A nanobody on an acidic, greasy patch: reading one design run change by change

The surface at stake is a mixed one. Two helices present a row of acidic side chains, and between them a strand and a loop offer hydrophobic ones. A binder here has to satisfy negative charge and cover grease at the same time. The target is a DUF4406 domain-containing protein from Actinomyces, and the binder is a nanobody, a single antibody domain that makes contact through three loops, CDR1, CDR2 and CDR3.

Every structure and every outcome below is computed by a prediction model; none has been measured in the laboratory.

Target sequence: MRLYIAGPITGTDDFQAAFSNAAKDLREAGYDVRNPAAISPDAAMEKRRPRDTSWQMWMRVTTAMLATCDGVALLPGWRASRGAMVEADWAEAIGLPVMEIDDWLEERRYA

Starting nanobody sequence: QVQLVESGGGLVQPGRSLRLSCAASGYTLGLNVNAWYRQAPGKQRELVASIFWGGVTKYADSVKGRFTISRDNGKNTVYLQMNSLKPEDTAVYYCNVNRYDYWGQGTQVTVSS

Residues are numbered sequentially along each chain. In the starting model, the binder's CDR1 residues Leu31 and Val33 cover hydrophobic parts of the target, including Pro97 and Met99. CDR2 lies along the target's Asp103, Glu106 and Glu107, while CDR3 brings Arg99 to the target's Asp89 and Glu92. Each design below is compared with the reference, meaning the best design so far.

1. What happens when a CDR2 aromatic ring becomes a smaller aliphatic side chain, Phe52Leu?
Prediction: the change is favored by the calculation, and Leu52 enters the reference. Phe52 lies against the target's Asp103, Glu106 and Glu107. Leu52 keeps all three contacts and adds Met99. A compact, flexible side chain probably fits this mixed spot better than a flat ring.

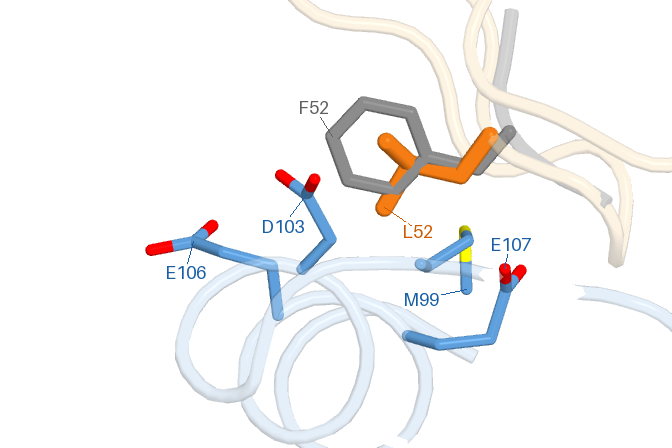
Close-up of Phe52Leu, with the old side chain gray, the new one orange, and the target's Met99, Asp103, Glu106 and Glu107 blue. Here and below, any dashes link polar atoms that lie close in one sampled model; a bond that most other predictions lack is treated as absent in the text.

2. Does a polar ring suit the same place, with Leu52His?
Prediction: this design underperforms the reference in silico, so Leu52 stays. His52 gains a hydrogen bond to the target's Glu106 but no longer touches Glu107. Nearby, the backbones of Trp53, Gly55 and Val56 lose their hydrogen bonds to Glu107. One new polar contact probably does not repay that loss.

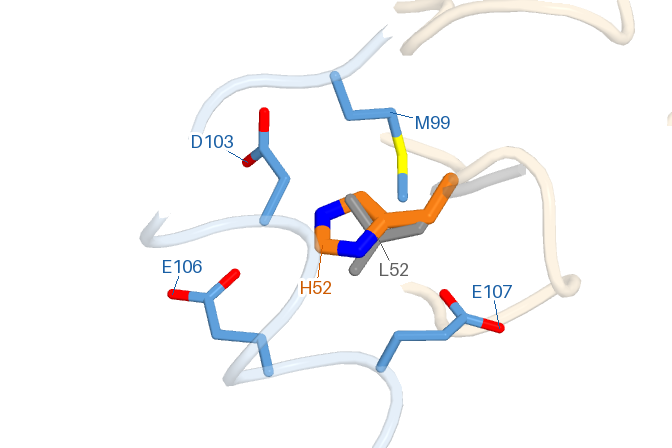
Close-up of Leu52His beside the target's Met99, Asp103, Glu106 and Glu107.

3. What do a smaller CDR1 residue and a charged CDR3 residue do together, in Asn32Gly + Asn98Lys?
Prediction: the pair outperforms the reference in silico, and both changes are carried forward. Asn32 had used its side chain to hydrogen-bond the backbone of the target's Val98; Gly32 only grazes Val98 and Met99. The binder's residue 98 keeps its backbone hydrogen bond to Arg79, and as lysine it adds salt bridges with Glu100 and Asp103. That positive charge plausibly helps on an acidic surface, but the two changes were not tested apart.

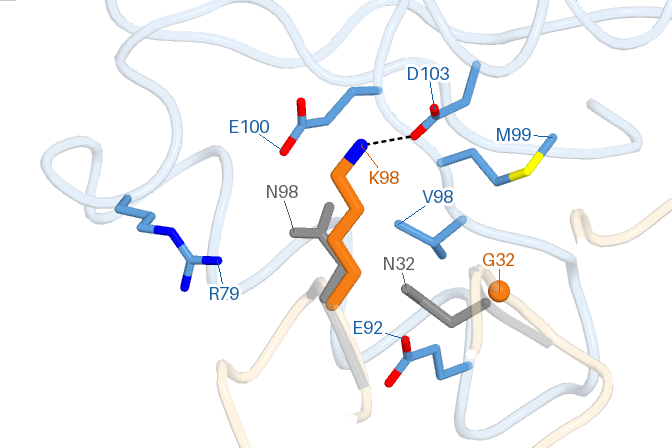
Close-up of Asn32Gly and Asn98Lys with the target's Arg79, Glu92, Val98, Met99, Glu100 and Asp103.

4. Can methionine serve in both CDR2 and CDR3, as Leu52Met + Tyr100Met?
Prediction: the calculation sees no real difference, and the reference is unchanged. Met52 touches Asp103, Glu106 and Glu107 as Leu52 does, and also reaches Met99. Met100 gives up the tyrosine's hydrogen bonds to the target's Asp89 and Glu92 and keeps only slight contact. A gain at one site may offset a loss at the other, but the pair cannot show this.

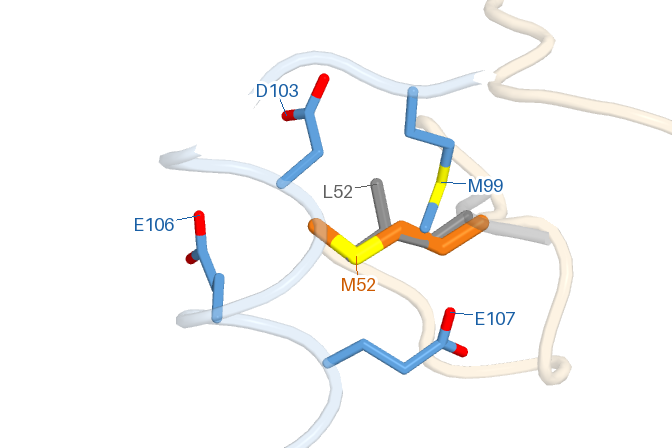
Close-up of Leu52Met near the target's Met99, Asp103, Glu106 and Glu107.

5. What if CDR3 trades charge for aromatic surface, with Arg99Trp + Asp101Tyr?
Prediction: the design is strongly disfavored by the calculation, and Arg99 and Asp101 remain. Arg99 had formed salt bridges with the target's Asp89 and Glu92. Trp99 covers Leu74, Trp78, Ala88, Glu92 and Val98, yet has no charge to offer, and the backbone hydrogen bond to Arg79 goes too. Tyr101 gains contact and a hydrogen bond with Arg79. Losing the positive charge is the likelier problem, though the changes came together.

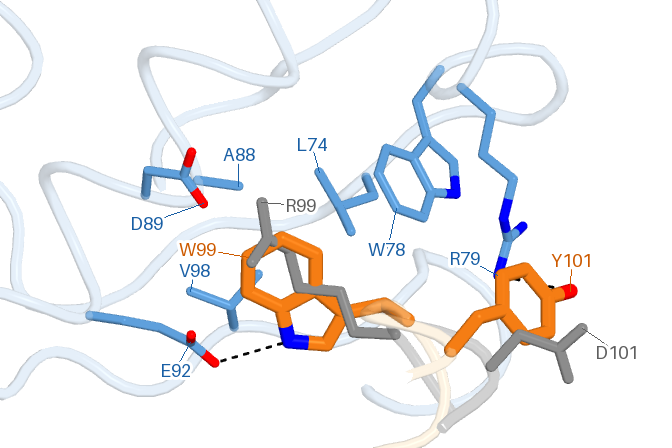
Close-up of Arg99Trp and Asp101Tyr with the target's Leu74, Trp78, Arg79, Ala88, Asp89, Glu92 and Val98.

6. How does the interface respond to an acid in CDR1 and a polar ring in CDR2, Leu31Asp + Leu52His?
Prediction: this pair falls far below the reference in silico, which therefore stands. Leu31 had rested against the target's Glu92, Gly95 and Pro97. With both changes, the model settles on no trustworthy placement, so there are no new contacts to interpret. Asp31 would bring negative charge towards Glu92, a plausible source of repulsion; His52 was already disfavored alone.

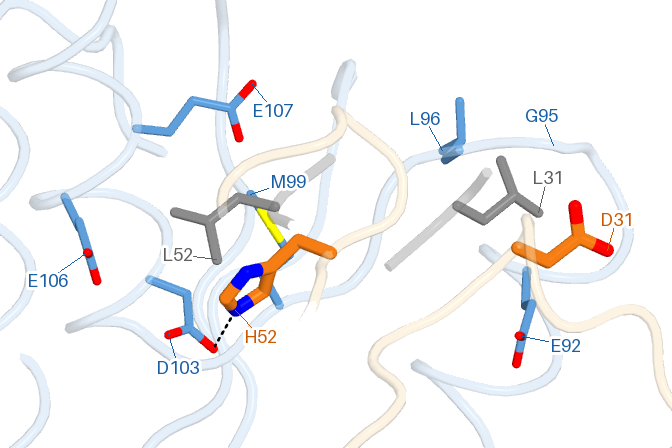
Close-up of Leu31Asp and Leu52His with the target's Glu92, Gly95, Leu96, Met99, Asp103, Glu106 and Glu107.

7. Would the opposite charge suit that CDR1 position, in Leu31Lys + Gly55Asn?
Prediction: the design is disfavored by the calculation, and neither change is kept. Lys31 hydrogen-bonds the backbone of the target's Gly95 through its side chain, and its own backbone still pairs with Val98. It loses the contacts with Glu92 and Pro97. In CDR2, Asn55 loses the backbone hydrogen bond that Gly55 made to Glu107. Less hydrophobic cover from residue 31 may contribute, but the pair leaves the blame shared.

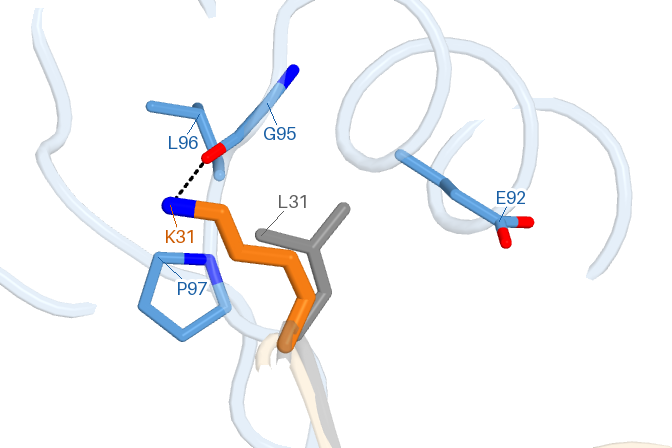
Close-up of Leu31Lys beside the target's Glu92, Gly95, Leu96 and Pro97.

8. What follows from a rigid CDR1 residue plus the original CDR2 ring, Gly32Pro + Leu52Phe?
Prediction: the calculation disfavors this design by a wide margin, leaving Gly32 and Leu52 in the reference. Gly32 had made only slight contact with the target's Val98 and Met99, while Leu52 lay against Asp103, Glu106 and Glu107. The new complex has no reliable modelled arrangement, so its contacts explain nothing. Proline's restricted backbone may disturb CDR1, but this remains a guess.

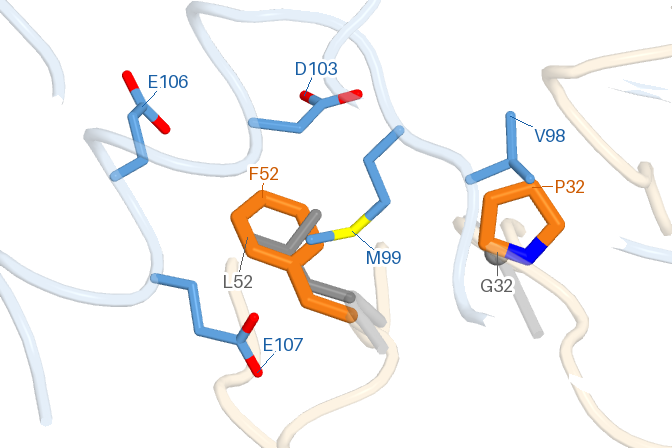
Close-up of Gly32Pro and Leu52Phe with the target's Val98, Met99, Asp103, Glu106 and Glu107.

9. Can an amide replace a small hydrophobic side chain in CDR1, with Val33Asn?
Prediction: the change is heavily disfavored by the calculation, and Val33 stays. Val33 sits against the target's Met99 and Asp103. Asn33 forms a hydrogen bond with Asp103 but loses Met99. As this is a single change, the drop belongs to it: a polar group probably pays too much for leaving water beside a hydrophobic neighbor.

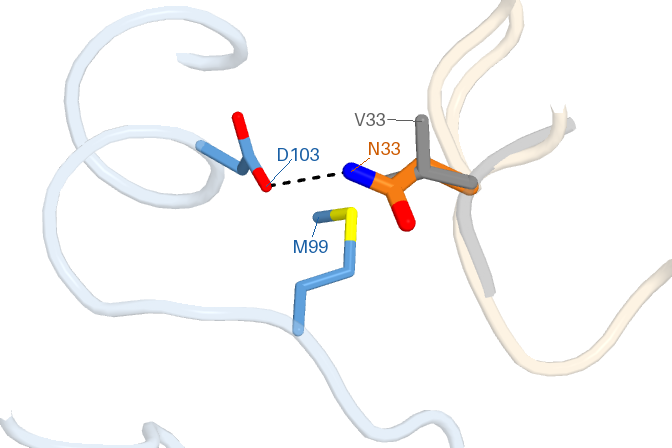
Close-up of Val33Asn near the target's Met99 and Asp103.

10. What if two positions return to their starting residues, Leu52Phe + Lys98Asn?
Prediction: the double change underperforms in silico, and the reference keeps Leu52 and Lys98. Phe52 touches the target's Glu106 and Glu107 but not Asp103. Asn98 retains the backbone hydrogen bond to Arg79 and loses the salt bridges with Glu100 and Asp103. Removing a positive charge from an acidic patch is a plausible cost, though Phe52 may share it.

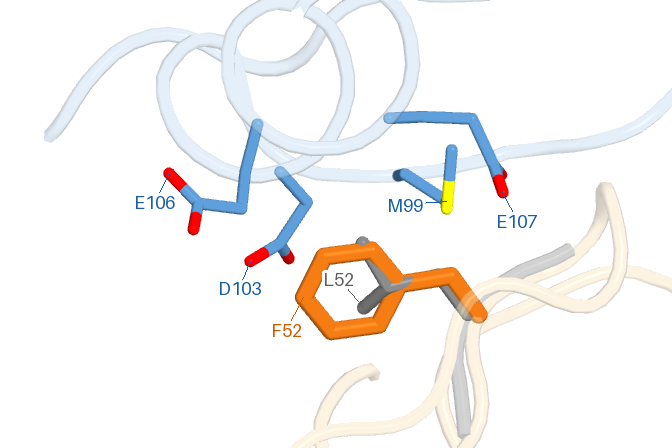
Close-up of Leu52Phe with the target's Met99, Asp103, Glu106 and Glu107.

11. Is one positive side chain as good as another in CDR3, when Arg99Lys comes with Val56Ile?
Prediction: the design does far worse than the reference in silico, so both original residues stay. Ile56 reproduces valine's contacts with the target's Glu107 and Tyr110. Lys99 keeps its salt bridge with Asp89 and gains a hydrogen bond to the backbone of Ala88, but loses both contact and salt bridge with Glu92. Lysine probably cannot span the two acids as arginine does, although Ile56 is not cleared.

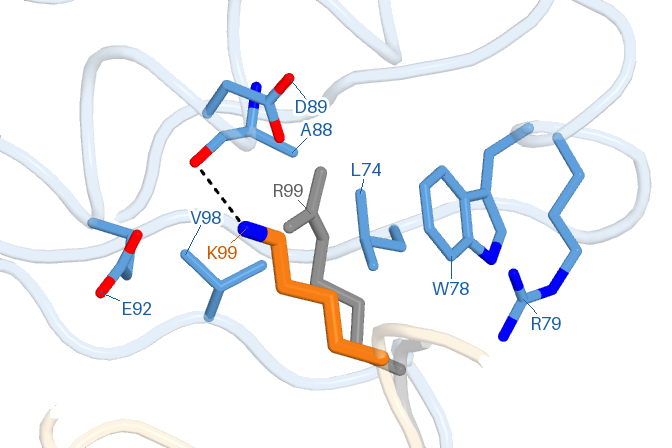
Close-up of Arg99Lys with the target's Leu74, Trp78, Arg79, Ala88, Asp89, Glu92 and Val98.

12. Does extra positive charge at the edge of CDR3 help alongside the CDR2 ring, in Leu52Phe + Asp101Arg?
Prediction: the pair is disfavored by the calculation and is not carried forward. Phe52 touches the target's Met99, Asp103, Glu106 and Glu107, slightly more than Leu52 had. Arg101, however, lies against Arg79, where Asp101 had only brushed past. Like charges probably repel there, but Phe52 could also be responsible.

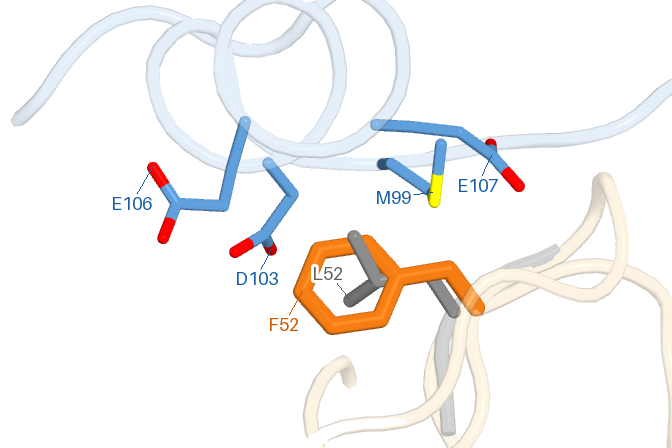
Close-up of Leu52Phe beside the target's Met99, Asp103, Glu106 and Glu107.

13. What do two smaller polar residues do, one in CDR1 and one in CDR2, as Asn34Thr + Lys58Ser?
Prediction: the design outperforms the reference in silico, and both changes join it. Residue 34 has no steady contact with the target before or after. Lys58 had formed a salt bridge with Glu106, while Ser58 makes only slight contact. On contacts alone this looks like a loss, so the interface does not explain the gain, nor can it be assigned to either change.

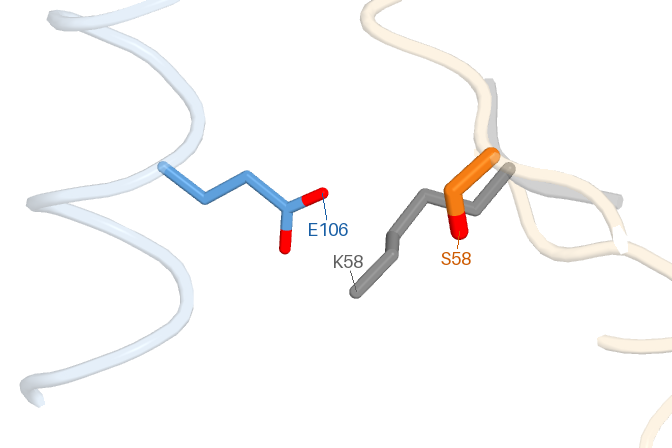
Close-up of Lys58Ser near the target's Glu106.

14. What if the salt bridge is restored while the ring returns, with Leu52Phe + Ser58Lys?
Prediction: this design ranks below the reference in silico, so Leu52 and Ser58 stay. Lys58 regains its salt bridge with the target's Glu106. Phe52 touches the same four residues as Leu52: Met99, Asp103, Glu106 and Glu107. The listed contacts therefore look no poorer, and they do not explain the result.

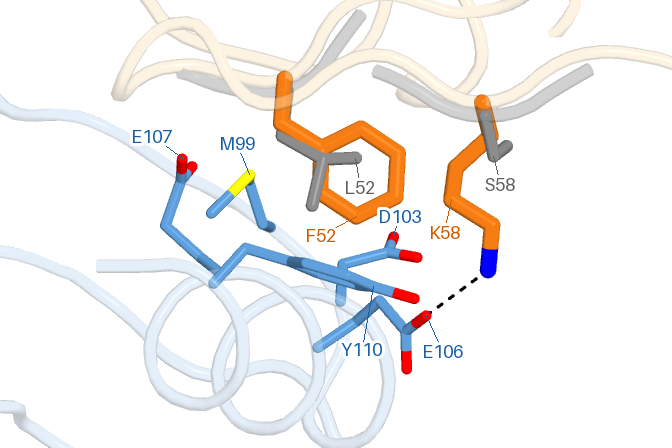
Close-up of Leu52Phe and Ser58Lys with the target's Met99, Asp103, Glu106, Glu107 and Tyr110.

15. How does CDR1 fare with a larger ring and an acid, Tyr27Trp + Gly32Glu?
Prediction: the pair is very clearly disfavored by the calculation, and the reference holds. Trp27 gains a hydrogen bond and closer contact with the target's Glu92. Glu32 also lies against Glu92, acid beside acid, and Arg99 loses its contact with that residue. Repulsion between the two glutamates is the simplest explanation, though Trp27 is not excluded.

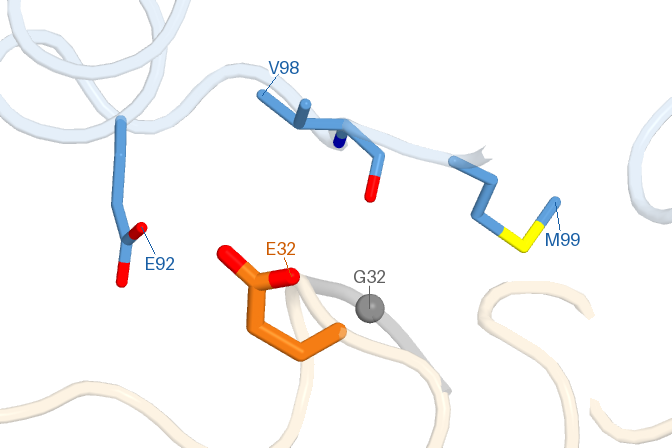
Close-up of Gly32Glu beside the target's Glu92, Val98 and Met99.

16. How much does the large CDR2 ring matter, when tested by Trp53Val?
Prediction: the design comes out level with the reference, which keeps Trp53. Trp53 covers the target's Met1, Pro97, Met99 and Trp104. Val53 retains Pro97 and Met99, and its backbone still hydrogen-bonds Glu107. Those retained contacts may be enough to hold the predicted binding steady.

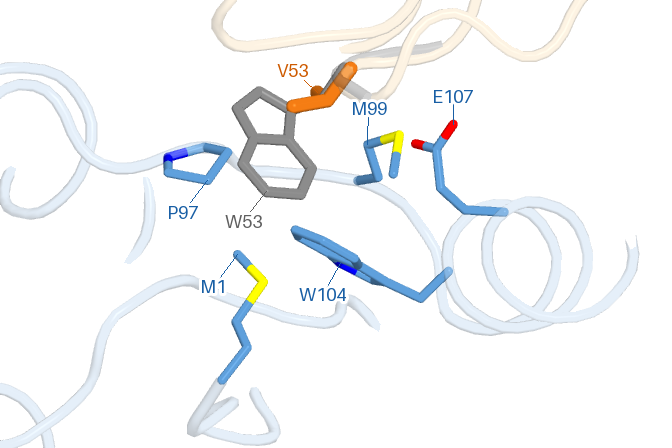
Close-up of Trp53Val with the target's Met1, Pro97, Met99, Trp104 and Glu107.

17. Can a CDR1 ring stand in for the CDR3 charge, in Gly32Phe + Lys98Asn?
Prediction: the design underperforms in silico, and Gly32 and Lys98 are retained. Phe32 covers the target's Glu92 and Val98. Asn98 loses the salt bridges with Glu100 and Asp103, but its side chain bonds the backbone of Val98. Arg99 turns to Glu100 and Asp103, giving up its salt bridge with Asp89. With one positive residue fewer, the acids are probably less well served overall.

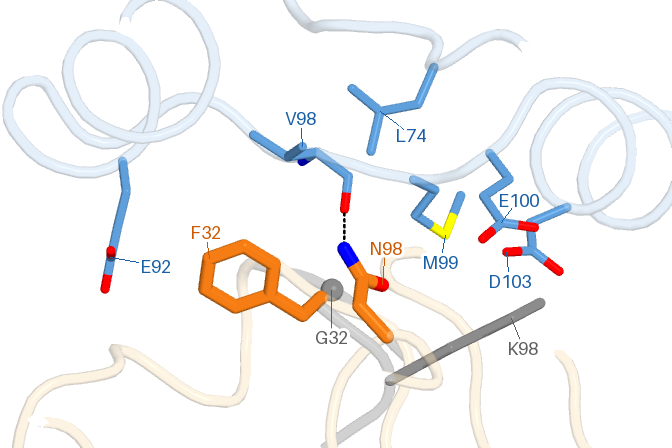
Close-up of Gly32Phe and Lys98Asn with the target's Leu74, Glu92, Val98, Met99, Glu100 and Asp103.

18. What does the CDR2 ring do when it is the only change, Leu52Phe?
Prediction: the change is strongly disfavored by the calculation, and Leu52 stays. Phe52 meets the same target residues: Met99, Asp103, Glu106 and Glu107. What differs is next door, where the backbones of Trp53 and Val56 lose their hydrogen bonds to Glu107. The bulkier ring may shift CDR2 slightly.

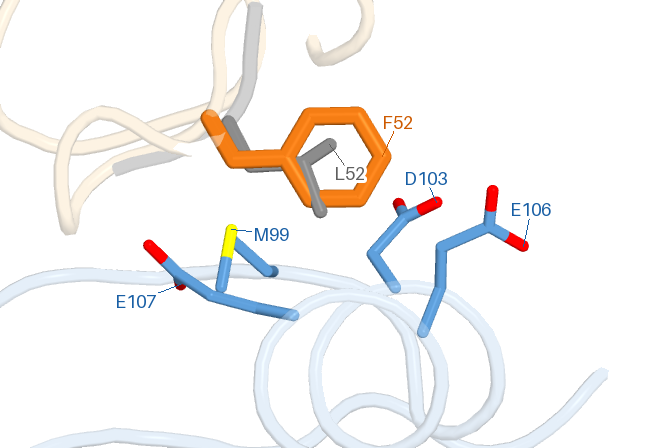
Close-up of Leu52Phe, tested alone, with the target's Met99, Asp103, Glu106 and Glu107.

19. Can two CDR3 residues become small amides, Lys98Asn + Tyr100Asn?
Prediction: the calculation ranks this pair below the reference, so neither change is adopted. Asn98 keeps the backbone hydrogen bond to the target's Arg79 but loses the salt bridges with Glu100 and Asp103. Asn100 loses tyrosine's hydrogen bond and close contact with Glu92. Both sites give up contacts with acids, which probably matters, in proportions the pair cannot reveal.

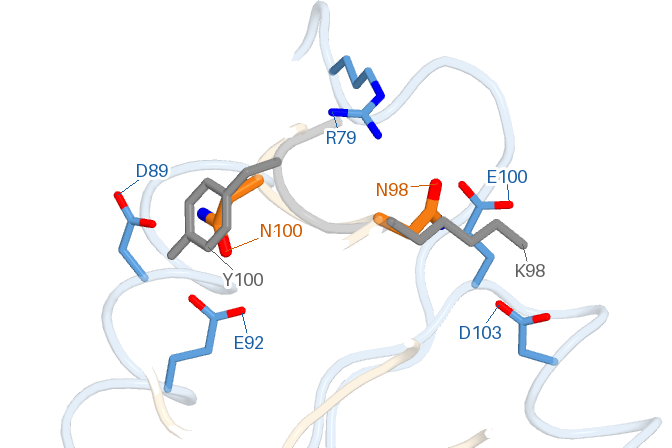
Close-up of Lys98Asn and Tyr100Asn with the target's Arg79, Asp89, Glu92, Glu100 and Asp103.

That was the last design. The overall best is the reference set at design 13, which carries Asn32Gly, Asn34Thr, Phe52Leu, Lys58Ser and Asn98Lys. It far outperforms the starting nanobody in silico, and its modelled interface is confident. Whether it binds in reality is unknown.

Final nanobody sequence: QVQLVESGGGLVQPGRSLRLSCAASGYTLGLGVTAWYRQAPGKQRELVASILWGGVTSYADSVKGRFTISRDNGKNTVYLQMNSLKPEDTAVYYCNVKRYDYWGQGTQVTVSS

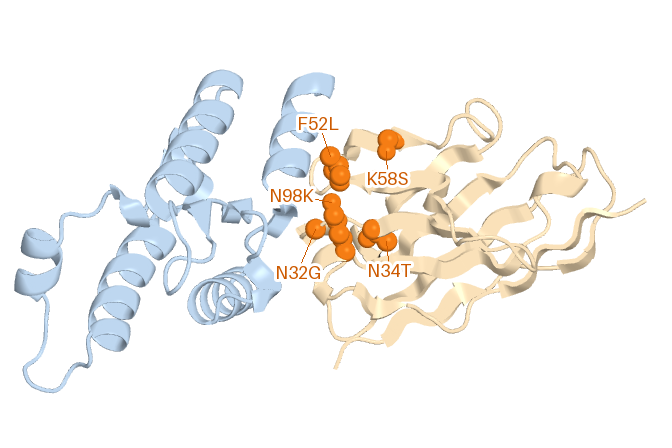
The whole final complex, with the target pale blue, the binder pale orange, and the side chains that differ from the start shown as orange spheres.

What does this target want from a binder? The predictions favor hydrophobic side chains where CDR1 and CDR2 meet the strand and loop. Position 33 gives clear evidence: valine beside the target's Met99 is much preferred to asparagine. At position 52, leucine beats both phenylalanine and histidine as single changes; methionine was level, but only alongside Tyr100Met. Leucine at 31 also looks right, since aspartate and lysine fared worse, each in company. Tryptophan at 53 is useful cover but, by these predictions, replaceable by valine.

In CDR3, the predictions favor positive charge facing the acids. Lys98 reaches the target's Glu100 and Asp103, and every design that removed it did worse, always with a second change. Arg99 joins Asp89 and Glu92, and neither tryptophan nor lysine replaced it successfully, again in pairs. Tyr100 adds a hydrogen bond to Glu92, though its own importance is unsettled.

The backbone of CDR2 residues 53 to 56 is worth protecting, because it hydrogen-bonds Glu107. Glycine is the safest choice at 32: proline, glutamate and phenylalanine all appeared in losing pairs. Avoid acids near Glu92, added positive charge near Arg79, and a bulky ring at 52. Finally, do not count salt bridges alone: the design that gave up Lys58's was favored, for reasons its contacts do not show.